The target is general transcription and DNA repair factor IIH subunit TFB5 from Didymosphaeriaceae.

Target sequence: MVKAVPGVLVKCDPSIKALILNLDKEFGNQYVIEDLGDEEHLLVKNDRIQELKRRVQEEISKRIETKLDEDE

Starting antibody Fv, numbered sequentially along each chain: VH: DVKLVESGGGLVKLGGSLKLSCAASGFTFSDYSMSWVRQTPEKRLELVATILSFLGITYHPDTMKGRFTISRDNAKNTLYLQMSSLKSEDTALYYCARAQVGQPTVLDYWGQGTTLTVSS VL: DVVMTQTPLSLPVSLGDPASISCRSSQSSLQSNGDTYVHWYLQKPGQSPKLLIYKVSNRASGVPDKFSGSGSGTDFTLKISRVEAEDQGVYFCSQSYLVNTTFGGGTKLEIK

Computed backbone of the complex, before any changes:
């Protein structure tokens, strides 16, 4: 028997969605239930939302910082 | 009609604290990412902070980090900016701005702004 | 931060003439998804900024087609085909990488 996984539908910018999908792959597909293909939404596991938020905030800061360092 | 009304600006001493508010109406507030952008006396525009509709993720540029905190209350349709350790360079007109849905850097509506003056 | 350099700083133009404003970024604004996050705003006298162009060349809702944007890499241009009195004000470009945004210093367009 397969149990349903509780999910939350979230809207996001395409560049943020791409970042999330990459993080999900990096961490063993533990955050995203489904990419519905409508460029602006993801179905995210309900019990992983706060951890995903933390990792996305960290990754955004890291990528911005790394980008600036490329010219310096 | 989309409306953004900033408030809470004023005169504050160096090192002081102040909280700005932005009352939003005319749209589904929770669907939109929001930003604070300031205009200095030299008329330069600077991003102060962004809060995404996506999970309430926030971003503060390094010069604002640790001193300013963006937040939102979706039940009250209100955006906030908590400011502390204020410096003279924080003197500016502070705008509340709404981002286009799904495009958090595309600021499609700006309020009239509220002025912060930091004095010694 | 990425520096956006606008030229010219001041742009006097005759009524009905075309105008061109240039913006150069110190780094590419190309995102990993292939989009370029360069935007243009107009701040008319006594008003707050208003969006004109987003992602290089897309006109915002209600913006006349006399405004057009172009560019790639680090060089971007806003063109106005026929300047009218209501086009006066300060034009700002911006670039973003993810959620971080920096603005150009502005170009003041005036009817001479």
């Amino acid at each position: 028997m397969v149990k349903a996984v509780p999910g939350v539908l979230v809207k996001c910018d395409p560049s943020i969605k791409a970042l999330i999908l990459n993080l999900d792959k990096e961490f063993g597909n533990q955050y995203v239930i489904e990419d519905l293909g409508d460029e602006e939404h993801l179905l995210v596991k309900n019990d992983r939302i706060q951890e995903l938020k933390r990792r996305v905030q960290e990754e955004i800061s890291k990528r911005i910082e790394t980008k600036l360092d490329e010219d310096e | 009609d989309v409306k953004l009304v900033e408030s809470g600006g004023g005169l504050v001493k160096l090192g002081g604290s102040l909280k700005l508010s932005c009352a939003a109406s005319g749209f589904t507030f929770s669907d939109y990412s929001m930003s604070w952008v300031r205009q200095t006396p030299e008329k330069r525009l600077e991003l102060v902070a962004t809060i995404l509709s996506f999970l309430g993720i926030t971003y503060h540029p390094d010069t604002m980090k640790g001193r300013f905190t963006i937040s939102r209350d979706n039940a009250k349709n209100t955006l906030y900016l908590q400011m502390s350790s204020l410096k003279s360079e924080d003197t500016a007109l502070y705008y509340c701005a709404r981002a286009q849905v799904g495009q958090p850097t595309v600021l499609d509506y700006w309020g009239q702004g509220t002025t912060l003056t930091v004095s010694s | 931060d990425v520096v956006m350099t606008q030229t010219p700083l001041s742009l006097p133009v005759s009524l009905g003439d075309p105008a061109s404003i240039s913006c150069r970024s110190s780094q590419s604004s190309l995102q990993s998804n292939g989009d370029t996050y360069v935007h243009w705003y107009l701040q008319k006298p006594g008003q707050s900024p208003k969006l004109l162009i987003y992602k290089v060349s897309n006109r915002a809702s209600g913006v006349p087609d006399k405004f057009s944007g172009s560019g790639s890499g680090t060089d971007f241009t806003l063109k106005i085909s026929r300047v009218e009195a209501e086009d006066q004000g300060v034009y700002f470009c911006s670039q973003s990488y993810l959620v971080n945004t920096t603005f150009g210093g502005g170009t003041k367009l005036e009817i001479k």

All structures and binding outcomes here are computed predictions, with no affinity measurements behind them.

## Mutant 1

After VH L55E and VL Q31H, predicted affinity for the target is lower. VH L55, in CDR-H2, rests against target I49 and K53 and hydrogen-bonds to K53 through its backbone, while VL Q31 makes no lasting contact. The mutant cannot be placed reliably on the target, so its contacts offer no explanation. The starting design remains the incumbent.

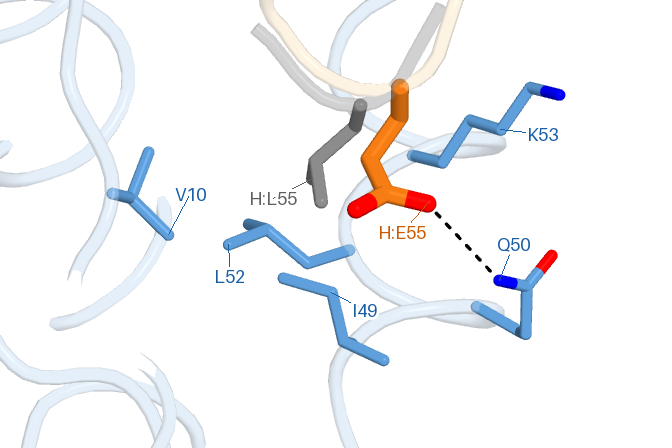
VH L55E beside target I49, Q50 and K53, with the old side chain gray, the new one orange and target residues blue. Dashes in these pictures mark polar contacts in a single prediction; some don't hold up in repeat predictions, and the text doesn't count them.

## Mutant 2

The predicted effect of VL L98I with V99F is strongly detrimental. In CDR-L3, VL L98 lies against target L19, I60, R63 and I64, and VL V99 skims I16, I60 and I64. No dependable complex emerges. Earlier branching at 98 or a bulky ring at 99 may fit this largely nonpolar surface poorly. Neither is kept.

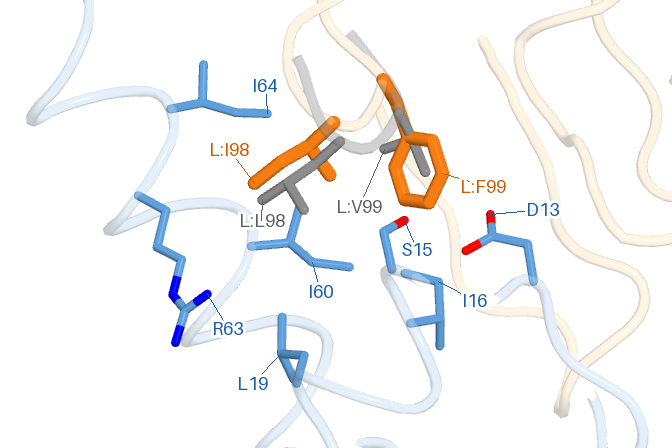
VL L98I and V99F with target I16, L19, I60, R63 and I64.

## Mutant 3

When VH S53N and VL Q31H are applied, predicted binding stays about the same. VH N53 now grazes target K11, C12 and D13, while VL 31 still has no stable contact. VH D31 gains packing with target K11, and the VH G102 backbone bonds to D13. However, VL Q27 loses its packing with target K67 and D71, and VL L98 leaves L19. These changes may cancel out, and the incumbent stands.

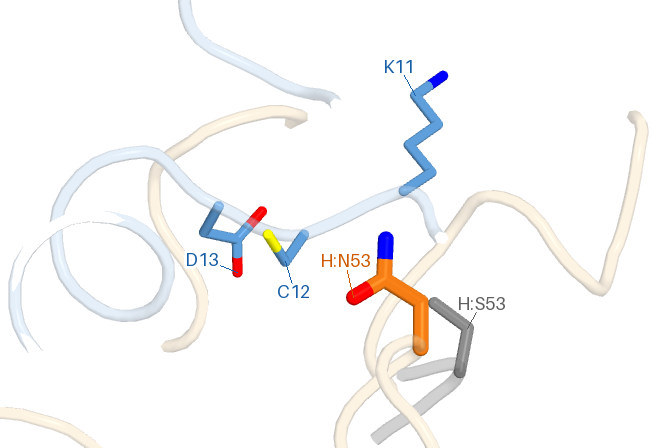
VH S53N next to target K11, C12 and D13.

## Mutant 4

Once VH G56A and VL L98A are in the sequence, expected affinity is much lower. VH G56 only brushes target K53, but alanine at VL 98 removes most of a side chain that spans target L19, I60, R63 and I64. Lost hydrophobic packing is a plausible cause, though the binding mode is uncertain and the VH mutation could contribute. Both are dropped.

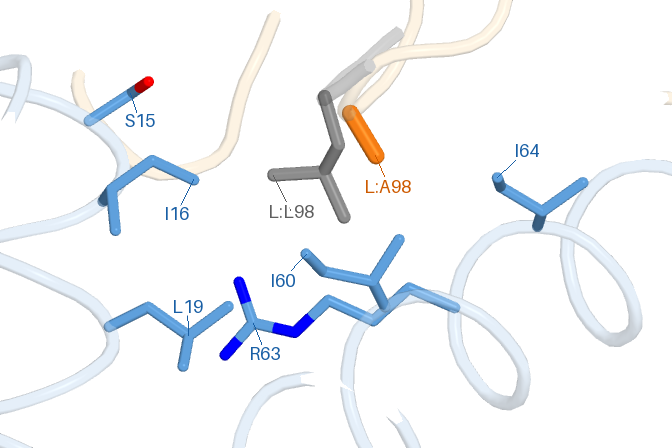
VL L98A facing target L19, I60, R63 and I64.

## Mutant 5

After VH F54H, T58F and P104L plus VL Y97I, predicted affinity is lower. In the incumbent, VH F54 sits among target V10, C12, I16 and I20, VH T58 skims Q57, VH P104 meets D13, and VL Y97 covers R63, I64 and K67. Polar histidine may suit the greasy site at VH 54 poorly, but with four mutations and no trustworthy structure, blame cannot be assigned. The incumbent stays.

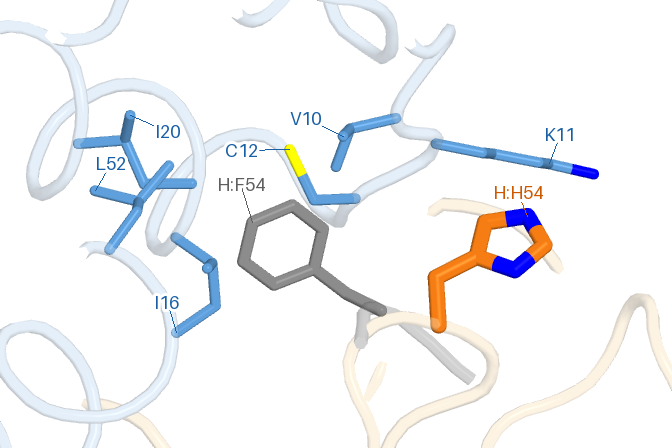
VH F54H among target V10, C12, I16 and I20.

## Mutant 6

The predicted effect of VH P104L with VL Y97F is beneficial. VH L104, in CDR-H3, keeps the contact with target D13 and extends to I16, a natural partner for leucine. VL F97 covers target R63, I64 and K67 just as tyrosine does, suggesting that the hydroxyl is dispensable. VL L98 loses target L19. The added nonpolar contact may explain the gain, though neither mutation is tested alone. This mutant becomes the incumbent.

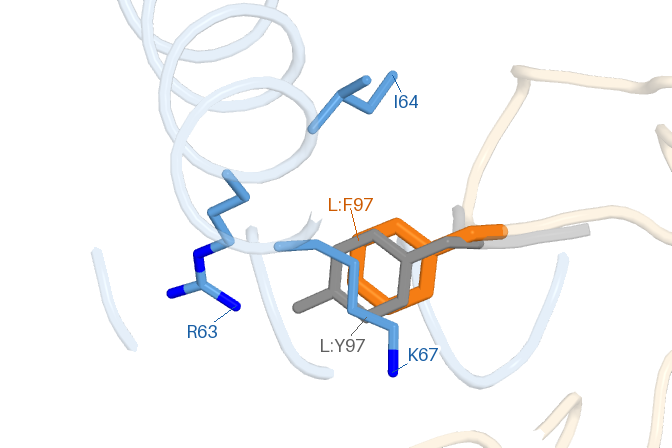
VL Y97F against target R63, I64 and K67.

## Mutant 7

When VH L55I and VL F97R are applied, binding should weaken sharply. Arginine replaces a ring lying against target R63, I64 and K67, so it may both lose packing and repel the positive side chains. Isoleucine also reshapes the VH residue touching target I49 and K53. The complex is too uncertain to check either idea, and both mutations are discarded.

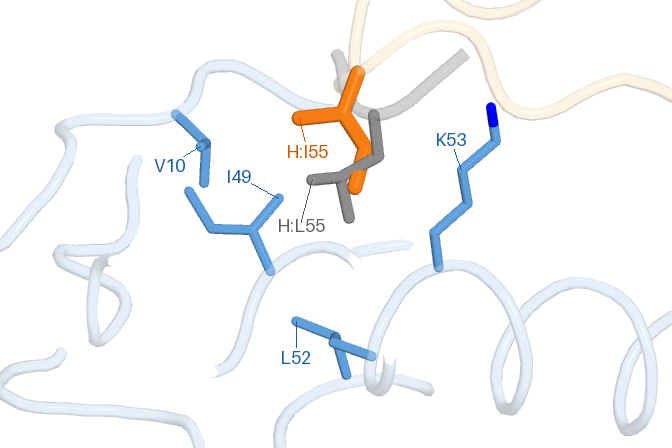
VH L55I near target I49, L52 and K53.

## Mutant 8

Once VH Y59I and G102K and VL S28Q and Y37K are in, predicted affinity is far lower. VH Y59 rests on target I64. The others make only glancing contacts: VH G102 with target D13, P14 and E40, VL S28 with K67, and VL Y37 with S15. Losing the VH 59 ring or accommodating the long lysines could hurt, but no reliable placement is found. The incumbent is unchanged.

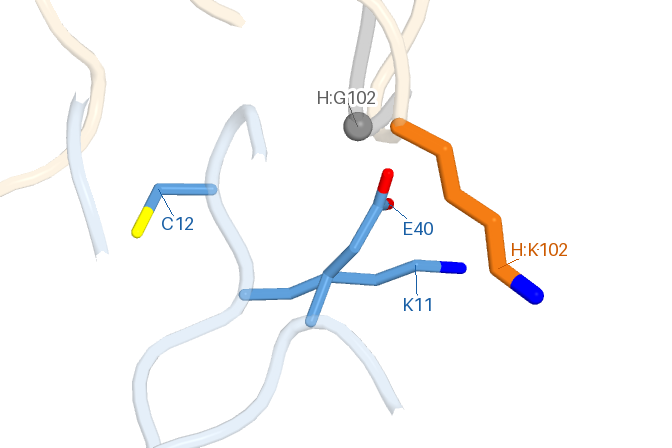
VH G102K laid onto the earlier design's pose, near target K11, C12 and E40.

## Mutant 9

After VH L55E and VL Q31H, this time on the current incumbent, predicted affinity is higher. VH E55 preserves the packing with target I49 and K53 and the backbone bond, and its negative charge may suit the lysine. VL H31 makes no lasting contact. VH F54 extends to target I49 and L52 and VH D31 meets K11, while VL N100 leaves I64.

The same pair loses in mutant 1, so its value appears to depend on the background, which now includes VH L104 and VL F97. Both mutations are carried forward.

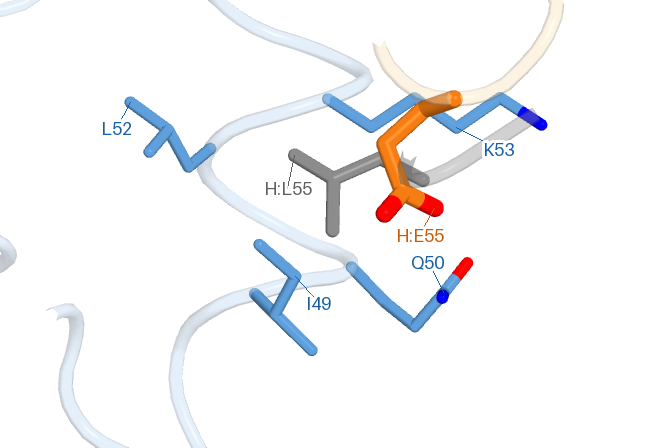
VH L55E alongside target I49, Q50, L52 and K53.

## Mutant 10

The predicted effect of VH F54Y with VL Q27I is detrimental. VH Y54 retains target V10, C12, I16, I20 and V56 but loses I49 and L52, and VH E55 also loses I49. VL I27 settles against target K67, which glutamine only skims in the incumbent. The tyrosine hydroxyl may be unwelcome in the nonpolar pocket, although the VL mutation could share the blame. Neither is kept.

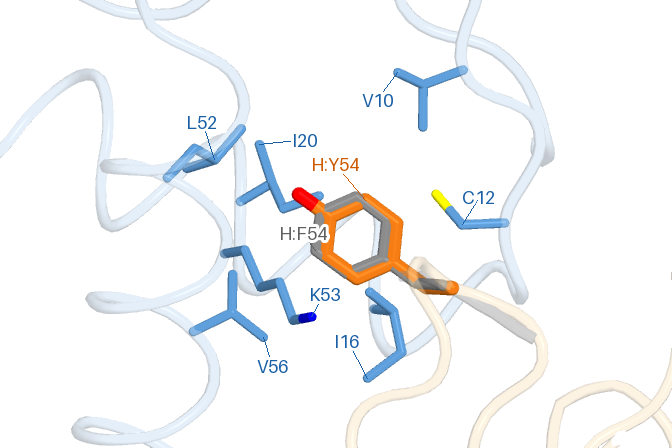
VH F54Y amid target V10, C12, I16, I20, L52 and V56.

## Mutant 11

When VH S53N and V101S and VL Y37D and S96G are applied, binding should strengthen. VH 101 trades packing on target P14 for a serine hydrogen bond to E40, and the VH G102 backbone bonds to E40 too. VL D1 gains a backbone bond with target L68, while VH F54 loses I49. VH N53 stays peripheral, and neither mutated VL position holds a contact before or after. Polar pairing with target E40 may help, but the credit is unresolved. All four join the incumbent.

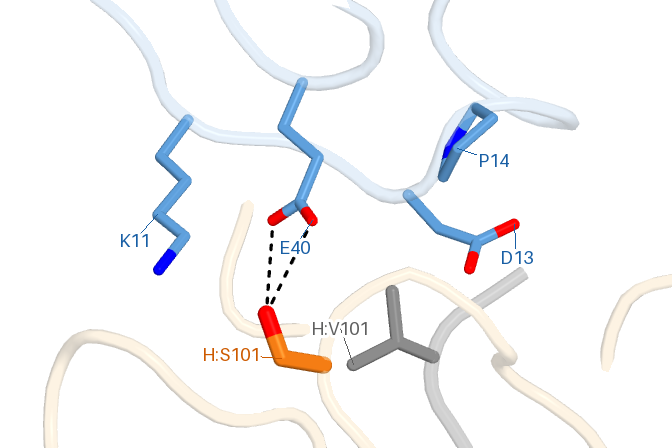
VH V101S near target D13, P14 and E40.

## Mutant 12

Once VH F54Y and G102N are in, expected affinity is much lower. The incumbent's VH F54 nestles among target V10, C12, I20, L52 and V56, and its VH G102 backbone bonds to E40. The mutant has no well-defined binding mode. A second loss involving tyrosine fits a pocket that dislikes polar groups, though asparagine may also disturb CDR-H3. Both are dropped.

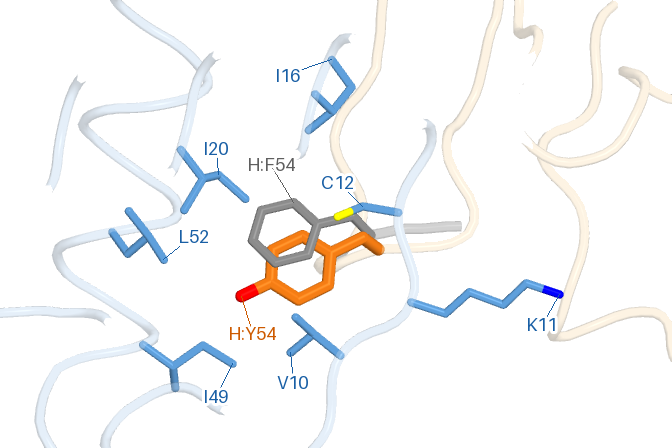
VH F54Y laid onto the earlier design's pose, near target V10, C12, I20 and L52.

## Mutant 13

After VH F54I and L104F, predicted affinity is far lower. VH I54 touches only target V10 and K53, giving up C12, I20, L52 and V56. VH F104 keeps leucine's contacts with target D13 and I16 and adds C12, and VH E55 gains a salt bridge to K53. Meanwhile VH D31, L52 and E55 lose packing with target K11, I16 and I49, respectively. Isoleucine probably underfills the pocket, suggesting that hydrophobicity alone is not enough. The incumbent holds.

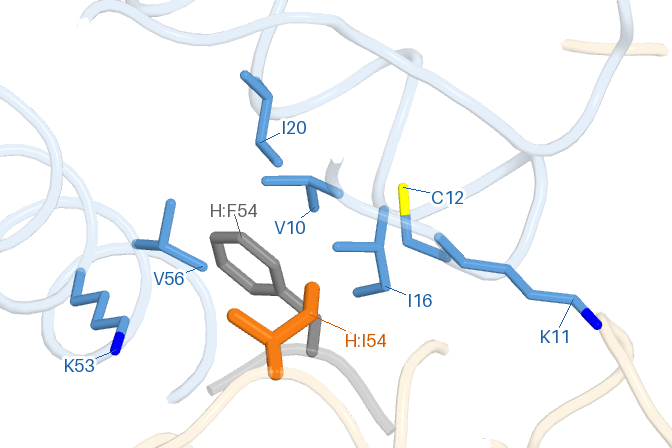
VH F54I with target V10, C12, I20, K53 and V56.

## Mutant 14

The predicted effect of VL F97D with L98W is strongly detrimental. VL D97 forms a salt bridge to target R63 but gives up the ring's packing across R63, I64 and K67. VL W98 keeps target I60 and trades R63 and I64 for I16 and L19. The binder shifts, VH L104 leaves target I16, and VL D1 and Q27 lose their bonds to the L68 and K67 backbone. The new charge pair apparently cannot offset this disruption, and neither mutation is kept.

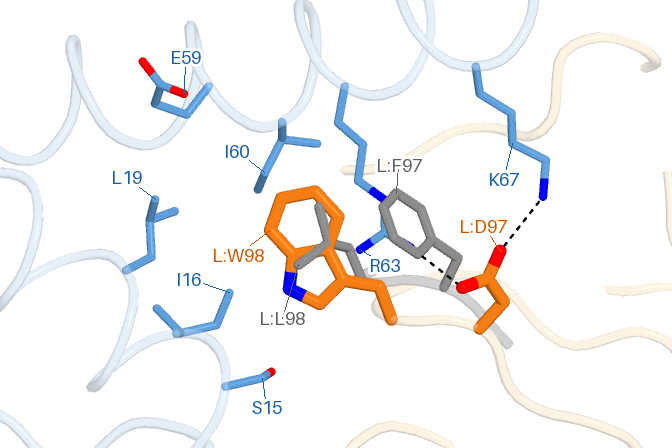
VL F97D and L98W near target I16, L19, I60, R63 and K67.

## Mutant 15

When VH T58Q and G102T are applied, binding should strengthen. VH Q58 loses the backbone bond to target Q57, and VH T102 loses the one to E40, only grazing P14, E39 and E40. VH S33 gains a hydrogen bond to target D13, but the VH S101 bond to E40 and the VH Q103 and L104 backbone bonds to D13 disappear. These contacts do not explain the improvement. The mutant becomes the incumbent.

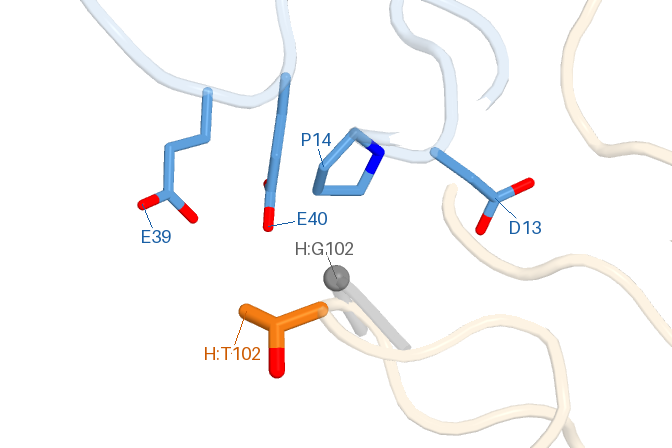
VH G102T beside target D13, P14, E39 and E40.

## What the predictions favor

Mutant 15 is the best design overall, with a confidently modelled interface and far better predicted binding than the start. It carries VH S53N, L55E, T58Q, V101S, G102T and P104L, and VL Q31H, Y37D, S96G and Y97F.

Final sequence: VH: DVKLVESGGGLVKLGGSLKLSCAASGFTFSDYSMSWVRQTPEKRLELVATILNFEGIQYHPDTMKGRFTISRDNAKNTLYLQMSSLKSEDTALYYCARAQSTQLTVLDYWGQGTTLTVSS VL: DVVMTQTPLSLPVSLGDPASISCRSSQSSLHSNGDTDVHWYLQKPGQSPKLLIYKVSNRASGVPDKFSGSGSGTDFTLKISRVEAEDQGVYFCSQGFLVNTTFGGGTKLEIK

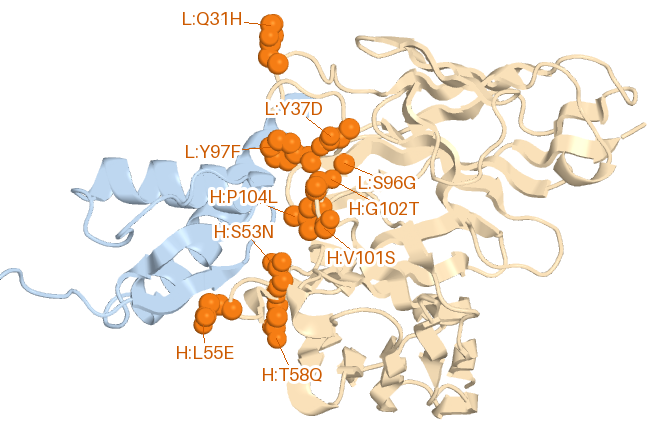
The final complex, with the target pale blue, the binder pale orange and side chains that differ from the start as orange spheres.

The predictions favor well-fitted nonpolar side chains at the core. Phenylalanine at VH 54 fills the pocket of target V10, C12, I20, L52 and V56, while leucines at VH 52 and 104 cover I16. Along the target's long helix, VH I57 meets K53, V56 and Q57, and VH Y59 meets I64. An aromatic ring at VL 97 lies across target R63, I64 and K67, with VL L98 and V99 covering L19, I60 and I64 between them.

Polar residues suit the rim: VH D31 pairs with target K11, VH S33 with D13, VH E55 with Q50 and K53, and VL Q27 with K67 and D71. The bonds to target E40 appear dispensable.

The changes to avoid are replacing VH F54, putting a charge at VL 97, and reshaping VL L98. Every mutant that does so has weaker predicted binding, though each carries other mutations too.